# Questions and answers on a minibinder for a DUF1934 domain-containing protein

Which residue stands out most at this site? A tyrosine on a loop of the target, a DUF1934 domain-containing protein from Bacillota. In the starting model, five side chains from two helices of the binder gather around it. The binder is an 81-residue minibinder.

Target sequence: MEDKEFLLTIVGTQADEEEKDEVELFTTGNFYRTDHSWCIAYDESEATGFEGNRTVVELEDDLGRVTMNRLGNTASQLIIEKGVRHQCTYNTGYGSMIIGVSGDYIHSSLTEKGGELSFGYSLDVNTSLVSENTVTITVRQPEN

Starting binder, the first lead: SNRFFARYGGNGVLFYPIRDLLRIIRASLDDPDAEEILRKIRAKLEEELEEADDEEDRARIRRLLAKVDRLAAERRERQRQ

Folding the sequences together gives this model.
Amino acid sequence: MEDKEFLLTIVGTQADEEEKDEVELFTTGNFYRTDHSWCIAYDESEATGFEGNRTVVELEDDLGRVTMNRLGNTASQLIIEKGVRHQCTYNTGYGSMIIGVSGDYIHSSLTEKGGELSFGYSLDVNTSLVSENTVTITVRQPEN
Amino acid sequence: SNRFFARYGGNGVLFYPIRDLLRIIRASLDDPDAEEILRKIRAKLEEELEEADDEEDRARIRRLLAKVDRLAAERRERQRQ
């Protein structure tokens, strides 16, 4: 499979009753097709704290699931499925924790030329709500 | 210095900034690994504080350190009850 290098803008938000936070990353990565999904992949850096790891976000064609995988020495997988709670073991880099991830929405305009993937999910510990989270990834072809 | 870390408390964009991780830890303070996780986070925050190059970044890191210390103290109190 041929991988093209794309420009990625990744915006994450996290909110609870008292605070809202936003994190923004501009990077390059790969955007490619599988038999049943789009994949957006990028290398982590020293700046994000996971240098040597690679993150792959996979959107299934039916928009039923987004999977976020960090591959490497601090591997972790989160599964976002609308209306479904997944229990995930999250490797924080400082230790592992068990969390619940409940998908809220998945929206996509992705095509072979790029586009936007946006999804929301809530996090819990033992079903007690911790935060509401969103991710928006914009995929753009580099000019020329 | 690590300006991304100072601005966001970074643990990656998709996988929880330190502030969100501290929310998760607060909800799981009785977890046997919580003490070591908090200790490691504290050590990383101290490293970043030493490397910070403006006061706004230092202030953000100090607020995170205060949250870590409060959680550690709360955990110690729970272990005595």
């Amino acid at each position: 499979m041929e991988d093209k290098e794309f420009l990625l803008t990744i915006v994450g938000t996290q909110a609870d009753e008292e605070e809202k936070d936003e994190v923004e990353l501009f990077t390059t990565g790969n955007f490619y097709r599988t038999d049943h999904s789009w994949c957006i992949a990028y290398d982590e850096s020293e700046a994000t704290g996971f240098e040597g790891n690679r993150t792959v976000v996979e959107l299934e064609d039916d928009l039923g699931r987004v999977t976020m995988n960090r591959l490497g020495n601090t591997a972790s997988q989160l599964i976002i499925e609308k209306g479904v709670r997944h229990q995930c073991t999250y490797n924080t880099g400082y230790g592992s924790m068990i969390i619940g991830v409940s998908g809220d929405y998945i929206h996509s305009s992705l095509t072979e030329k790029g586009g936007e993937l946006s999804f929301g999910y809530s996090l819990d510990v033992n079903t007690s709500l911790v935060s509401e989270n969103t991710v928006t990834i914009t995929v753009r072809q580099p000019e020329n | 210095s690590n300006r991304f870390f100072a601005r966001y408390g970074g643990n990656g964009v998709l996988f929880y900034p330190i502030r969100d991780l501290l929310r998760i830890i607060r909800a799981s303070l009785d977890d046997p690994d919580a003490e070591e996780i908090l200790r490691k986070i504290r050590a990383k925050l101290e490293e970043e504080l030493e490397e910070a190059d403006d006061e706004e970044d230092r202030a953000r890191i100090r607020r995170l350190l205060a949250k870590v210390d409060r959680l550690a103290a709360e955990r110690r109190e729970r272990q005595r009850q």

That tyrosine is the target's Y94, touched by the binder's L21, I37, K40, I41 and K44. Next to it lies a greasy strand surface that includes the target's M97, I99 and V125, covered by I24, I25 and A27 from the binder's helix 1. Further along, the target's D16, E19 and D21 form an acidic patch, met by the binder's R19, R23 and K67. At the far end, the binder's N-terminal loop rests near the target's A47 and T48.

Structures and outcomes alike are computed by a prediction model, and no experiment has confirmed them.

## 1. N2D/D20E/I24R

Say we engineered N2D/D20E/I24R into the binder. Gain, loss, or no real change in binding? Loss, and a large one, by prediction; the current lead stays. In that lead, loop residue N2 hydrogen-bonds to the backbone of the target's A47, D20 on helix 1 hydrogen-bonds to S131 and N133, and I24 packs on M97 and I99. The changed complex isn't placed with confidence, so its new contacts can't be read. A charged arginine probably suits the greasy surface under position 24 poorly, though the three substitutions aren't separated.

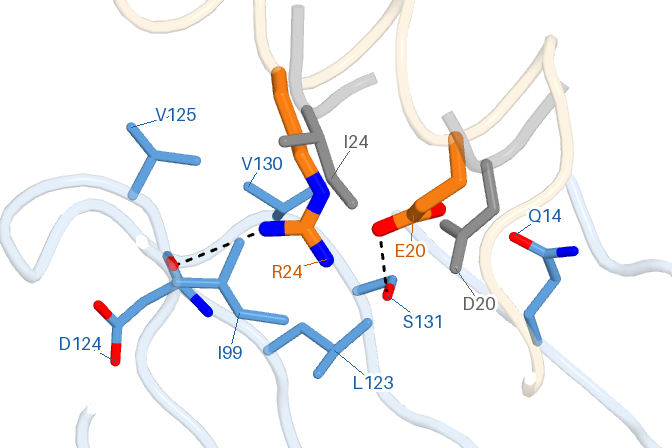
Close-up of I24R and D20E, with the old side chains gray, the new ones orange and the target's residues, including Q14, I99, V125 and S131, blue. Throughout, dashed lines are the polar contacts of just the one model drawn; the discussion ignores those that don't recur across predictions.

## 2. Y8F/R19L/R23P

If we introduced Y8F/R19L/R23P, should we expect the binder to improve? No, a decline is predicted, and the candidate is dropped. In the lead, R19 and R23 on helix 1 form salt bridges with the acidic patch: R19 with D21, R23 with D16, E19 and D21. L19 packs on Q14 and L123 instead, while P23 only grazes D16 and V130. F8 loses the loop tyrosine's packing on V23. The whole pose shifts, and G12 of the binder gives up its backbone pairing with T48. Removing two positive charges that face acids is a likely contributor.

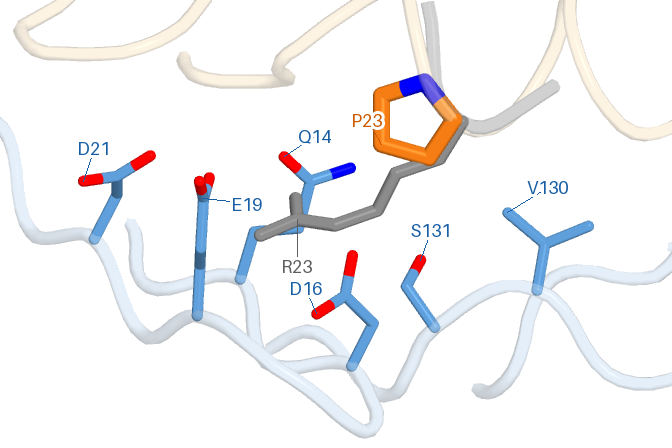
Close-up of R23P, with the target's Q14, D16, E19, D21, V130 and S131.

## 3. R19E/R23K

How's binding affected by R19E/R23K? Negatively, the model predicts, so the lead is unchanged. Both residues sit on helix 1 against the acidic patch, where the lead's arginines bridge to D16, E19 and D21. K23 keeps its positive charge, but E19 of the binder turns negative where R19 had met the target's D21. Like charges repel, which may explain the decline. The model settles on no reliable arrangement for the new side chains, so what K23 does by itself remains unknown.

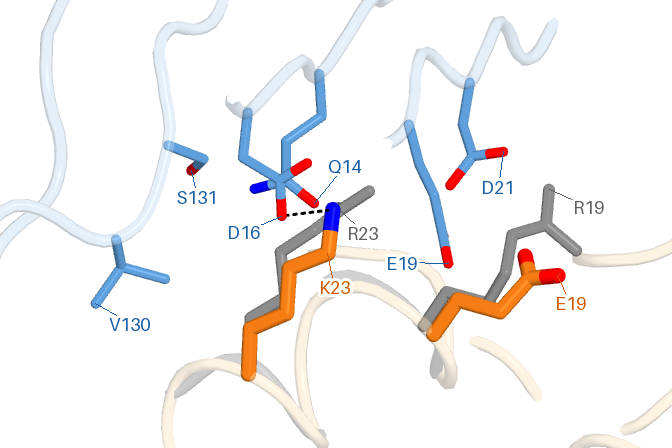
Close-up of R23K and R19E, with the target's Q14, D16, E19, D21, V130 and S131.

## 4. L21W/K44I/K67N

Does L21W/K44I/K67N improve binding to the target? No, it makes predicted binding much worse, and the lead holds. L21 on helix 1 packs on T92 and Y94; K44 on helix 2 also packs on Y94; K67 on helix 3 forms a salt bridge with E19. Asparagine is neutral and can't keep that bridge. Tryptophan is far bulkier than leucine and may not fit in the same space. The modelled position of the complex is too uncertain to show which of the three changes matters most.

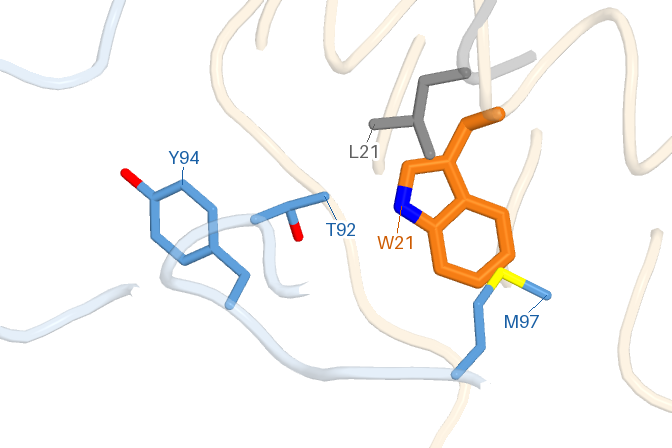
Close-up of L21W, with the target's T92, Y94 and M97.

## 5. L21F/I24T

Would L21F/I24T help or hurt the interaction with the target? Hurt, badly, according to the prediction; the lead carries on as before. Both positions are on helix 1. L21 packs on T92 and Y94, and I24 on M97 and I99. Threonine is smaller and more polar than isoleucine, so it probably covers that greasy surface less well. Phenylalanine adds bulk beside Y94. Again the new contacts can't be trusted, and the loss can't be assigned to one substitution.

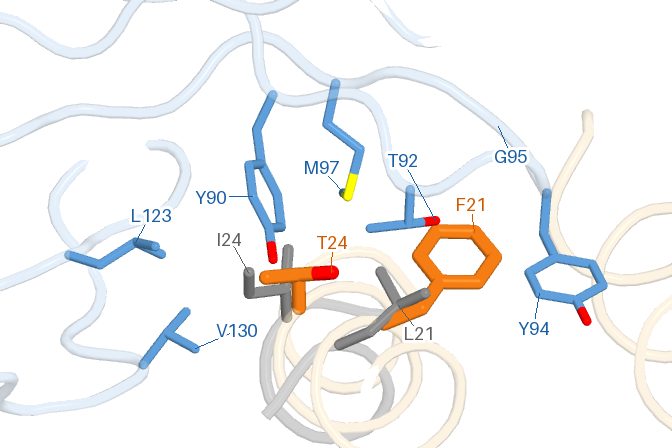
Close-up of L21F and I24T, with the target's Y90, T92, Y94, G95, M97, L123 and V130.

## 6. F4A/F15L

Say we engineered F4A/F15L into the binder. Gain, loss, or no real change in binding? No real change is predicted, and the candidate isn't carried forward. On paper much is given up. Loop residue F4 had packed on V23, A47 and T48, but A4 only brushes F26 and T27. F15, at the start of helix 1, had covered six target residues, among them M68, L78 and Y90, while L15 finds no lasting partner. The pose shifts, bringing P17 onto F50 and I24 onto Y90. Those gains may offset the losses, but the contacts don't settle it.

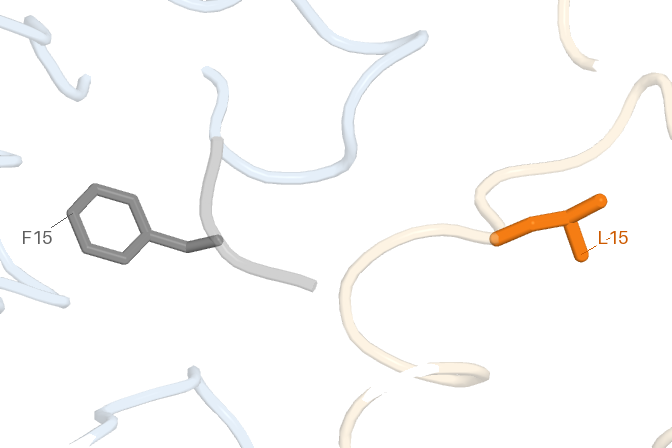
Close-up of F15L, with the old binder laid onto the new pose and no target residue close enough to be drawn.

## 7. I24M/I41V

If we introduced I24M/I41V, should we expect the binder to improve? No, expect a decline, the model says; the lead remains. This is less obvious from position 24 alone: M24 on helix 1 still packs on M97 and I99 and adds Y90, V125 and V130. On helix 2, V41 keeps its hold on Y94. R19 even gains a salt bridge with E19. Yet the pose moves, F15 leaves Y90, and Y16 leaves I99 and L123. Losing those aromatic contacts may outweigh what methionine adds.

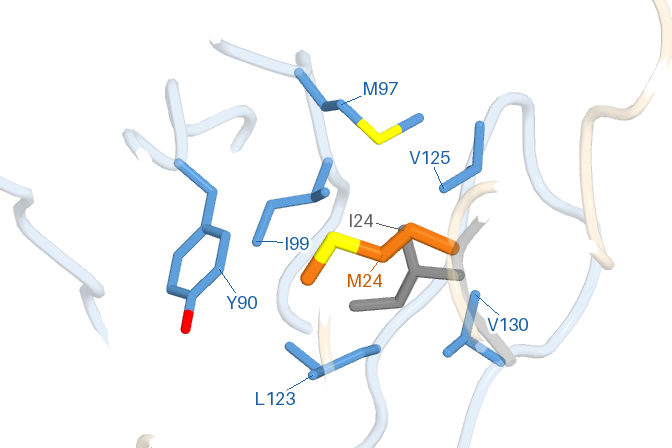
Close-up of I24M, with the target's Y90, M97, I99, L123, V125 and V130.

## 8. F4H/R19K/R23S

How's binding affected by F4H/R19K/R23S? Negatively, in the prediction, and the lead is kept. F4 packs on V23, A47 and T48 from the loop, while R19 and R23 on helix 1 bridge to the acidic patch. Lysine preserves the charge at position 19, but serine is neutral and can't replace R23's salt bridges with D16, E19 and D21. That is a plausible cost, though the histidine could contribute too. The changed interface is modelled too loosely to tell.

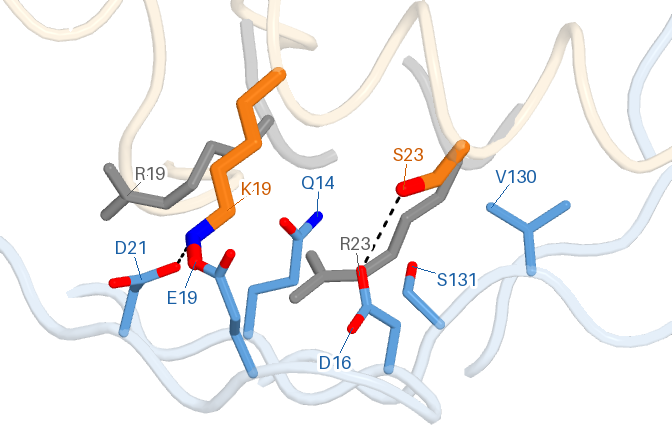
Close-up of R23S and R19K, with the target's Q14, D16, E19, D21, V130 and S131.

## 9. L14Q/K44L

Does L14Q/K44L improve binding to the target? No, predicted binding gets worse, and the lead survives. L14, near the start of helix 1, packs among the target's I10, Y42, M68 and V135. Glutamine is polar and probably less at home there. K44 on helix 2 lies against Y94, and leucine removes its charge. No dependable placement emerges for either new side chain, so their shares of the loss stay open.

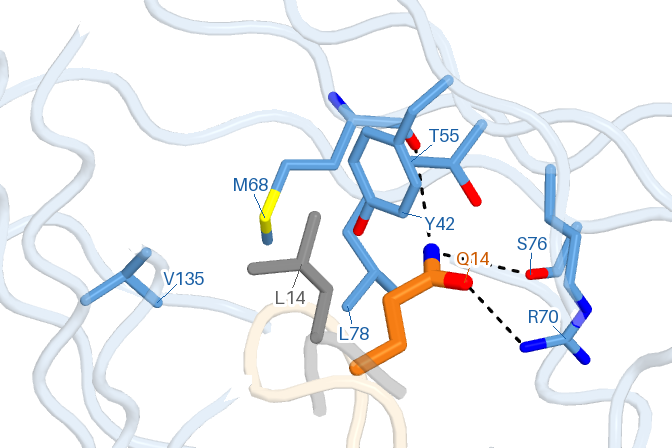
Close-up of L14Q, with the target's Y42, T55, M68, R70, S76, L78 and V135.

## 10. K40E/I41M

Would K40E/I41M help or hurt the interaction with the target? Hurt, by prediction, so the lead doesn't move. Both residues are on helix 2, and both replacements still pack on Y94, so the direct contacts don't explain the result. The shifted pose offers more: R19 gains a salt bridge with E19, but L21 leaves Y94 and G12 loses its backbone pairing with T48. Those losses may account for part of the decline.

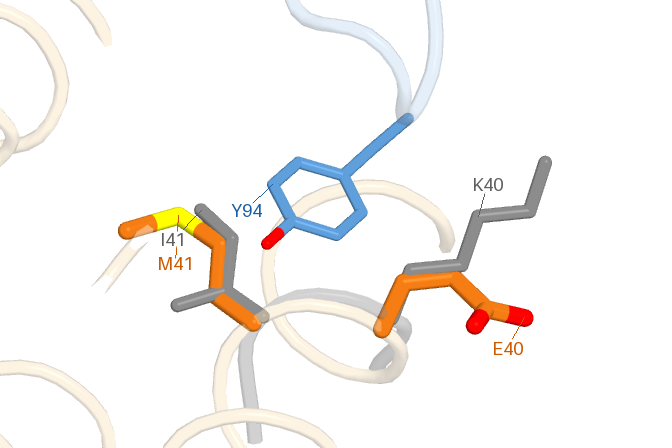
Close-up of K40E and I41M, with the target's Y94.

## 11. N2V/V13A

Say we engineered N2V/V13A into the binder. Gain, loss, or no real change in binding? Gain, the model predicts, and this candidate becomes the current lead. N2 gives up its hydrogen bond to the backbone of A47, and V2 packs on L7 and T28 instead. V13, at the start of helix 1, had packed on I10, V23 and L25; A13 makes only faint contact with A47 and T48. The pose shifts, so that Y16 packs on V23 and P17 on G49 and F50, while L14 leaves I10 and Y42. The new seating of Y16 and P17 may be what helps, but the two substitutions aren't separated.

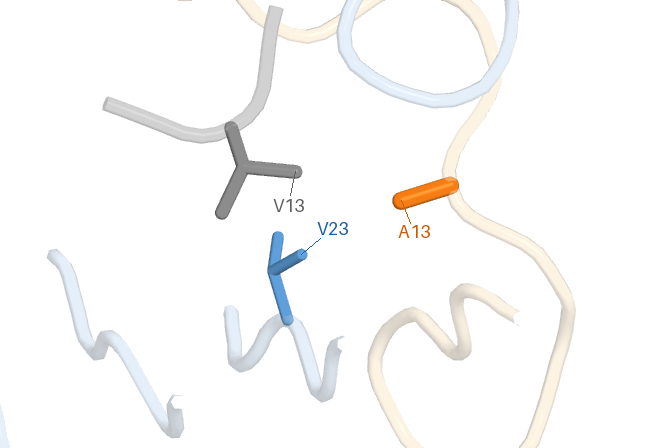
Close-up of V13A, with the old binder laid onto the new pose and the target's V23.

## 12. F4V/D20E/L21I

If we introduced F4V/D20E/L21I, should we expect the binder to improve? Yes, improvement is expected, and the lead passes to this candidate. V4 in the loop is smaller than F4 and keeps only S45 of its four partners. On helix 1, D20 had hydrogen-bonded to Q14 and Y90; E20 packs on Q14 and L123 and hydrogen-bonds to S131 and N133. I21 still packs on T92 and Y94. Elsewhere, L14 gains backbone pairing with A47, and Y16's side chain hydrogen-bonds to the backbone of G12. Glutamate's extra length may help it reach its new partners, though the gain belongs to the set.

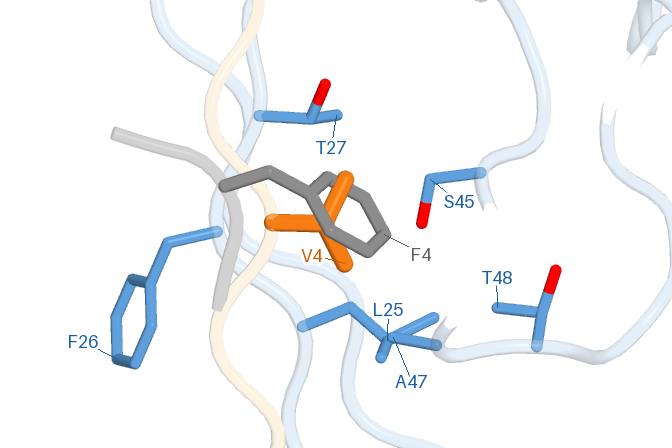
Close-up of F4V, with the target's L25, F26, T27, S45, A47 and T48.

## 13. F5E/A13R/P17E

How's binding affected by F5E/A13R/P17E? It isn't, really, as far as the model can tell, and the lead stays. Loop residue F5 had packed on F26, and E5 holds on to nothing. R13 on helix 1 packs on V23, L25 and T48 and forms a salt bridge with E44. E17 keeps F50 and adds a hydrogen bond to Y90. Against that, L14 loses its backbone pairing with A47. New polar contacts and lost older ones may roughly cancel.

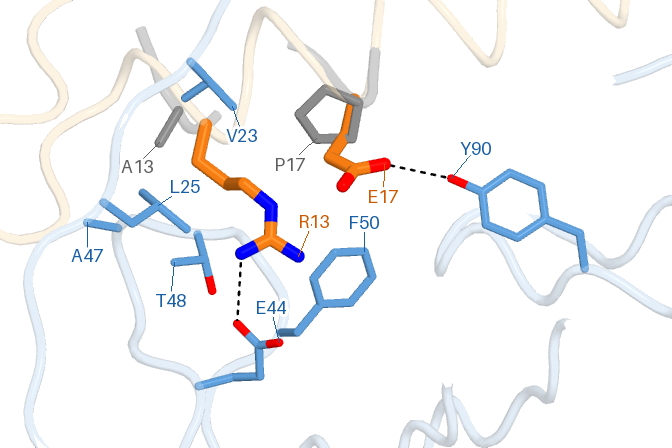
Close-up of A13R and P17E, with the target's V23, L25, E44, A47, T48, F50 and Y90.

## 14. A6P/R23L

Does A6P/R23L improve binding to the target? No, it makes predicted binding far worse; the lead is untouched. A6 in the loop has only slight contacts, and so does P6. On helix 1, R23 bridges to D16, E19 and D21 and packs on V130, whereas L23 merely packs on D16. An uncharged leucine can't pair with acids, a likely part of the loss. R19 picks up a salt bridge with D16, but as the pose shifts Y16 loses hydrogen bonds to G12 and Q14.

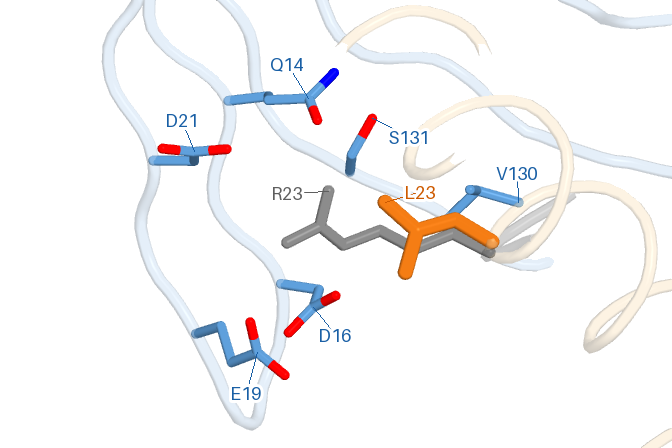
Close-up of R23L, with the target's Q14, D16, E19, D21, V130 and S131.

## 15. R19K/I24D

Would R19K/I24D help or hurt the interaction with the target? Hurt, and heavily, in the prediction, leaving the lead in place. In this lead, R19 bridges to E19 and D21, and I24 packs on Y90, M97, I99 and L123, both from helix 1. Lysine keeps the positive charge at 19. Aspartate puts a negative charge into a mostly greasy setting, which probably costs more. The new pose is uncertain, so that remains an inference.

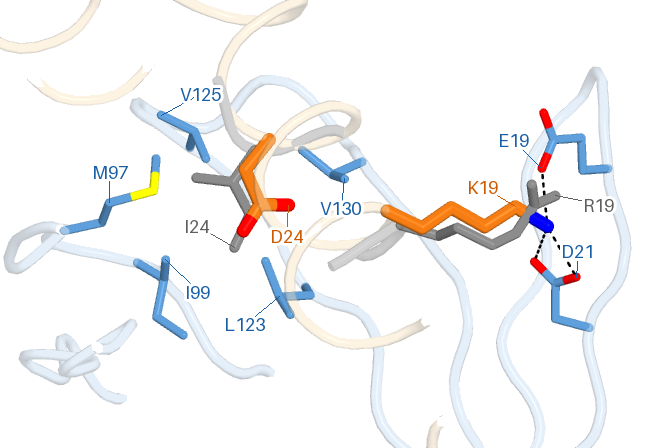
Close-up of I24D and R19K, with the target's E19, D21, M97, I99, L123, V125 and V130.

## 16. V4S/E20Q/A27S

Say we engineered V4S/E20Q/A27S into the binder. Gain, loss, or no real change in binding? No real change is predicted, and the lead is retained. S4 in the loop swaps S45 for T27. On helix 1, Q20 still packs on Q14 and hydrogen-bonds to S131, but lets go of N133 and L123. S27 packs on V125 just as A27 did. L14 loses its backbone pairing with A47, and R23 its packing on V130. All three replacements are modest in size and keep some contact, which may be why so little changes.

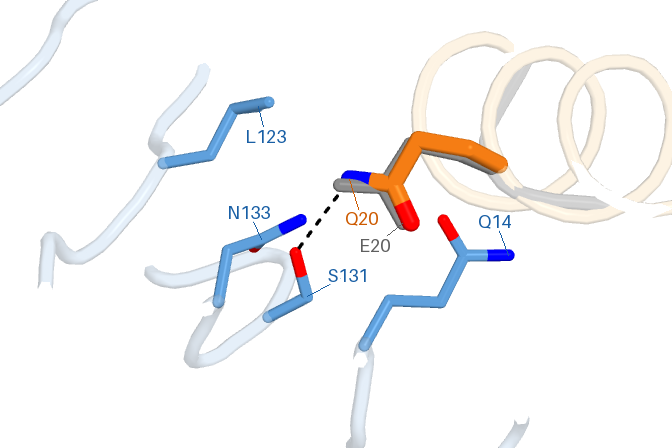
Close-up of E20Q, with the target's Q14, L123, S131 and N133.

## 17. R3L/Y16R

If we introduced R3L/Y16R, should we expect the binder to improve? No, a steep decline is predicted, and the lead stands. Loop residue R3 has only light contacts before and after. Y16 on helix 1 is another matter: it packs on six target residues from G12 to V23, and its side chain hydrogen-bonds to the backbone of G12 and T13. R16 turns to F50 and the backbone of T48 instead. R19 also loses its bridge to E19. Losing the tyrosine's broad packing is the likelier cause, though the pair isn't separated.

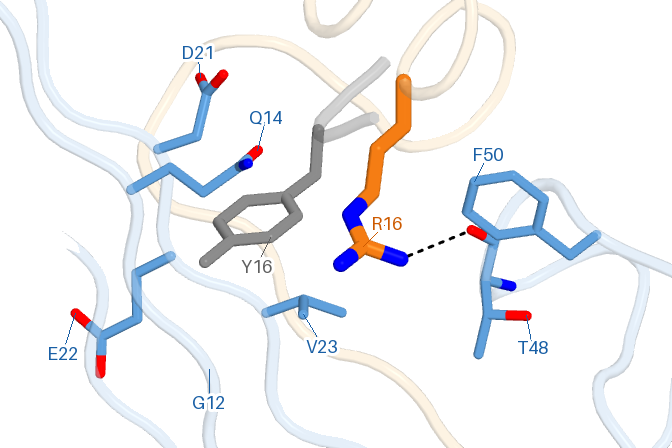
Close-up of Y16R, with the target's G12, Q14, D21, E22, V23, T48 and F50.

## 18. I37Y/I41L

How's binding affected by I37Y/I41L? Negatively, by prediction, so the lead is kept. Both residues sit on helix 2. I37 packs on Y94, G95 and M97; Y37 keeps the last two and adds a hydrogen bond to the backbone of S96, but leaves Y94. L41 still packs on Y94. The larger, more polar tyrosine may be a poorer match than isoleucine here, and one hydrogen bond doesn't seem to make up for it.

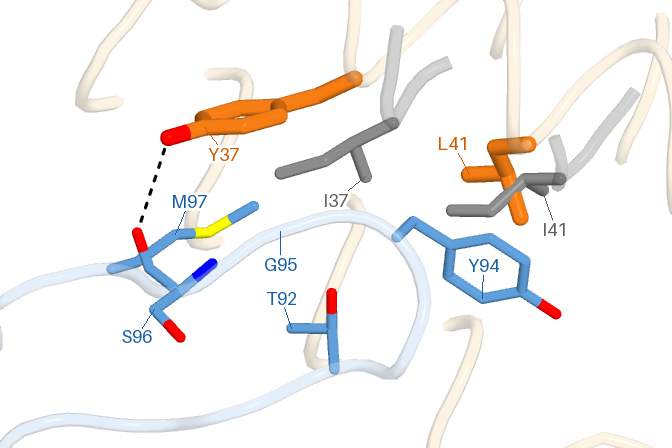
Close-up of I37Y and I41L, with the target's T92, Y94, G95, S96 and M97.

## 19. I24L/I37M

Does I24L/I37M improve binding to the target? Yes, the model predicts, and the candidate becomes the current lead. L24 on helix 1 keeps Y90, M97 and I99, trading L123 for V130. M37 on helix 2 keeps Y94, G95 and M97 and adds T92. I18 also comes to pack on Y94. Both replacements stay greasy, and methionine's longer chain may explain the added contact, though neither substitution is tested alone.

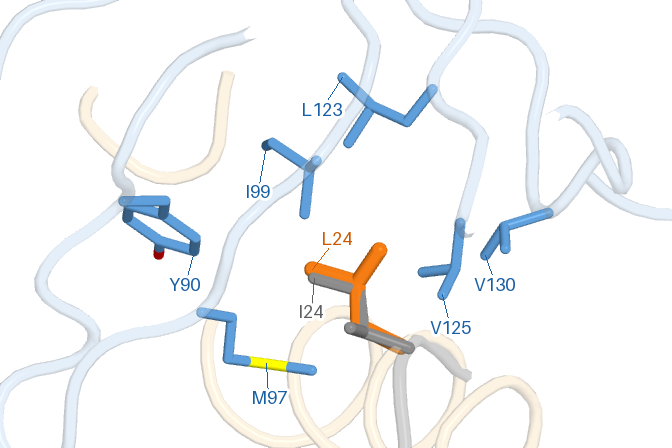
Close-up of I24L, with the target's Y90, M97, I99, L123, V125 and V130.

## Where does the design end up?

The last lead is the best design overall, and it is predicted to be far better than the starting binder. It carries N2V, F4V, V13A, D20E, L21I, I24L and I37M.

Final binder: SVRVFARYGGNGALFYPIREILRLIRASLDDPDAEEMLRKIRAKLEEELEEADDEEDRARIRRLLAKVDRLAAERRERQRQ

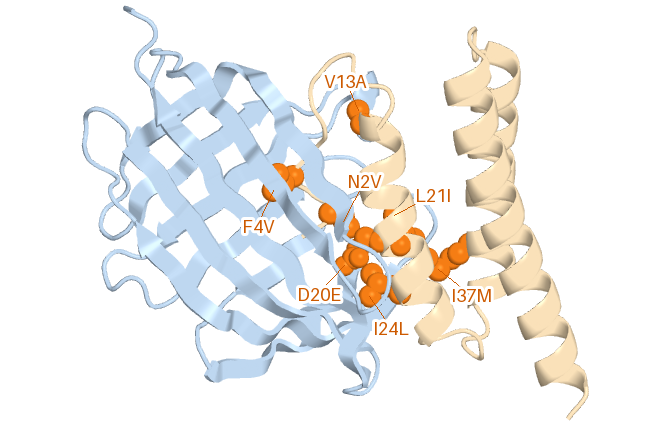
The whole final complex, with the target pale blue, the binder pale orange and the side chains that differ from the start shown as orange spheres.

## What does this target want from a binder?

The predictions favor a greasy side chain of moderate size at position 24, over the target's Y90, M97 and I99. Arginine, threonine and aspartate there all appear in heavily losing sets. Leucine appears in a winning one, and methionine in a losing one despite good contacts.

Around Y94, they favor isoleucine at 21 over tryptophan or phenylalanine, and methionine at 37 over tyrosine. K40, I41 and K44 are best left alone: every set that changes them declines, even where contact with Y94 persists.

Facing D16, E19 and D21, arginine is favored at 19 and 23. Every set that replaces either one loses, including those with lysine, though other changes always came along. Neutral or negative side chains are the ones to avoid. K67 adds a bridge to E19, and its only replacement sits in a losing set.

Y16 looks worth keeping for its broad contact with the strand from G12 to V23. At 20, glutamate serves well in the final design, and glutamine seems tolerated.

The loop and the start of helix 1 look more forgiving. Positions 4, 5, 13 and 17 accept varied side chains in sets that hold steady or improve, although histidine at 4 appears in a losing one. L14 is less clearly flexible, since its one polar replacement comes with a decline. Because substitutions were always made together, each of these preferences is a lead to test, not a settled rule.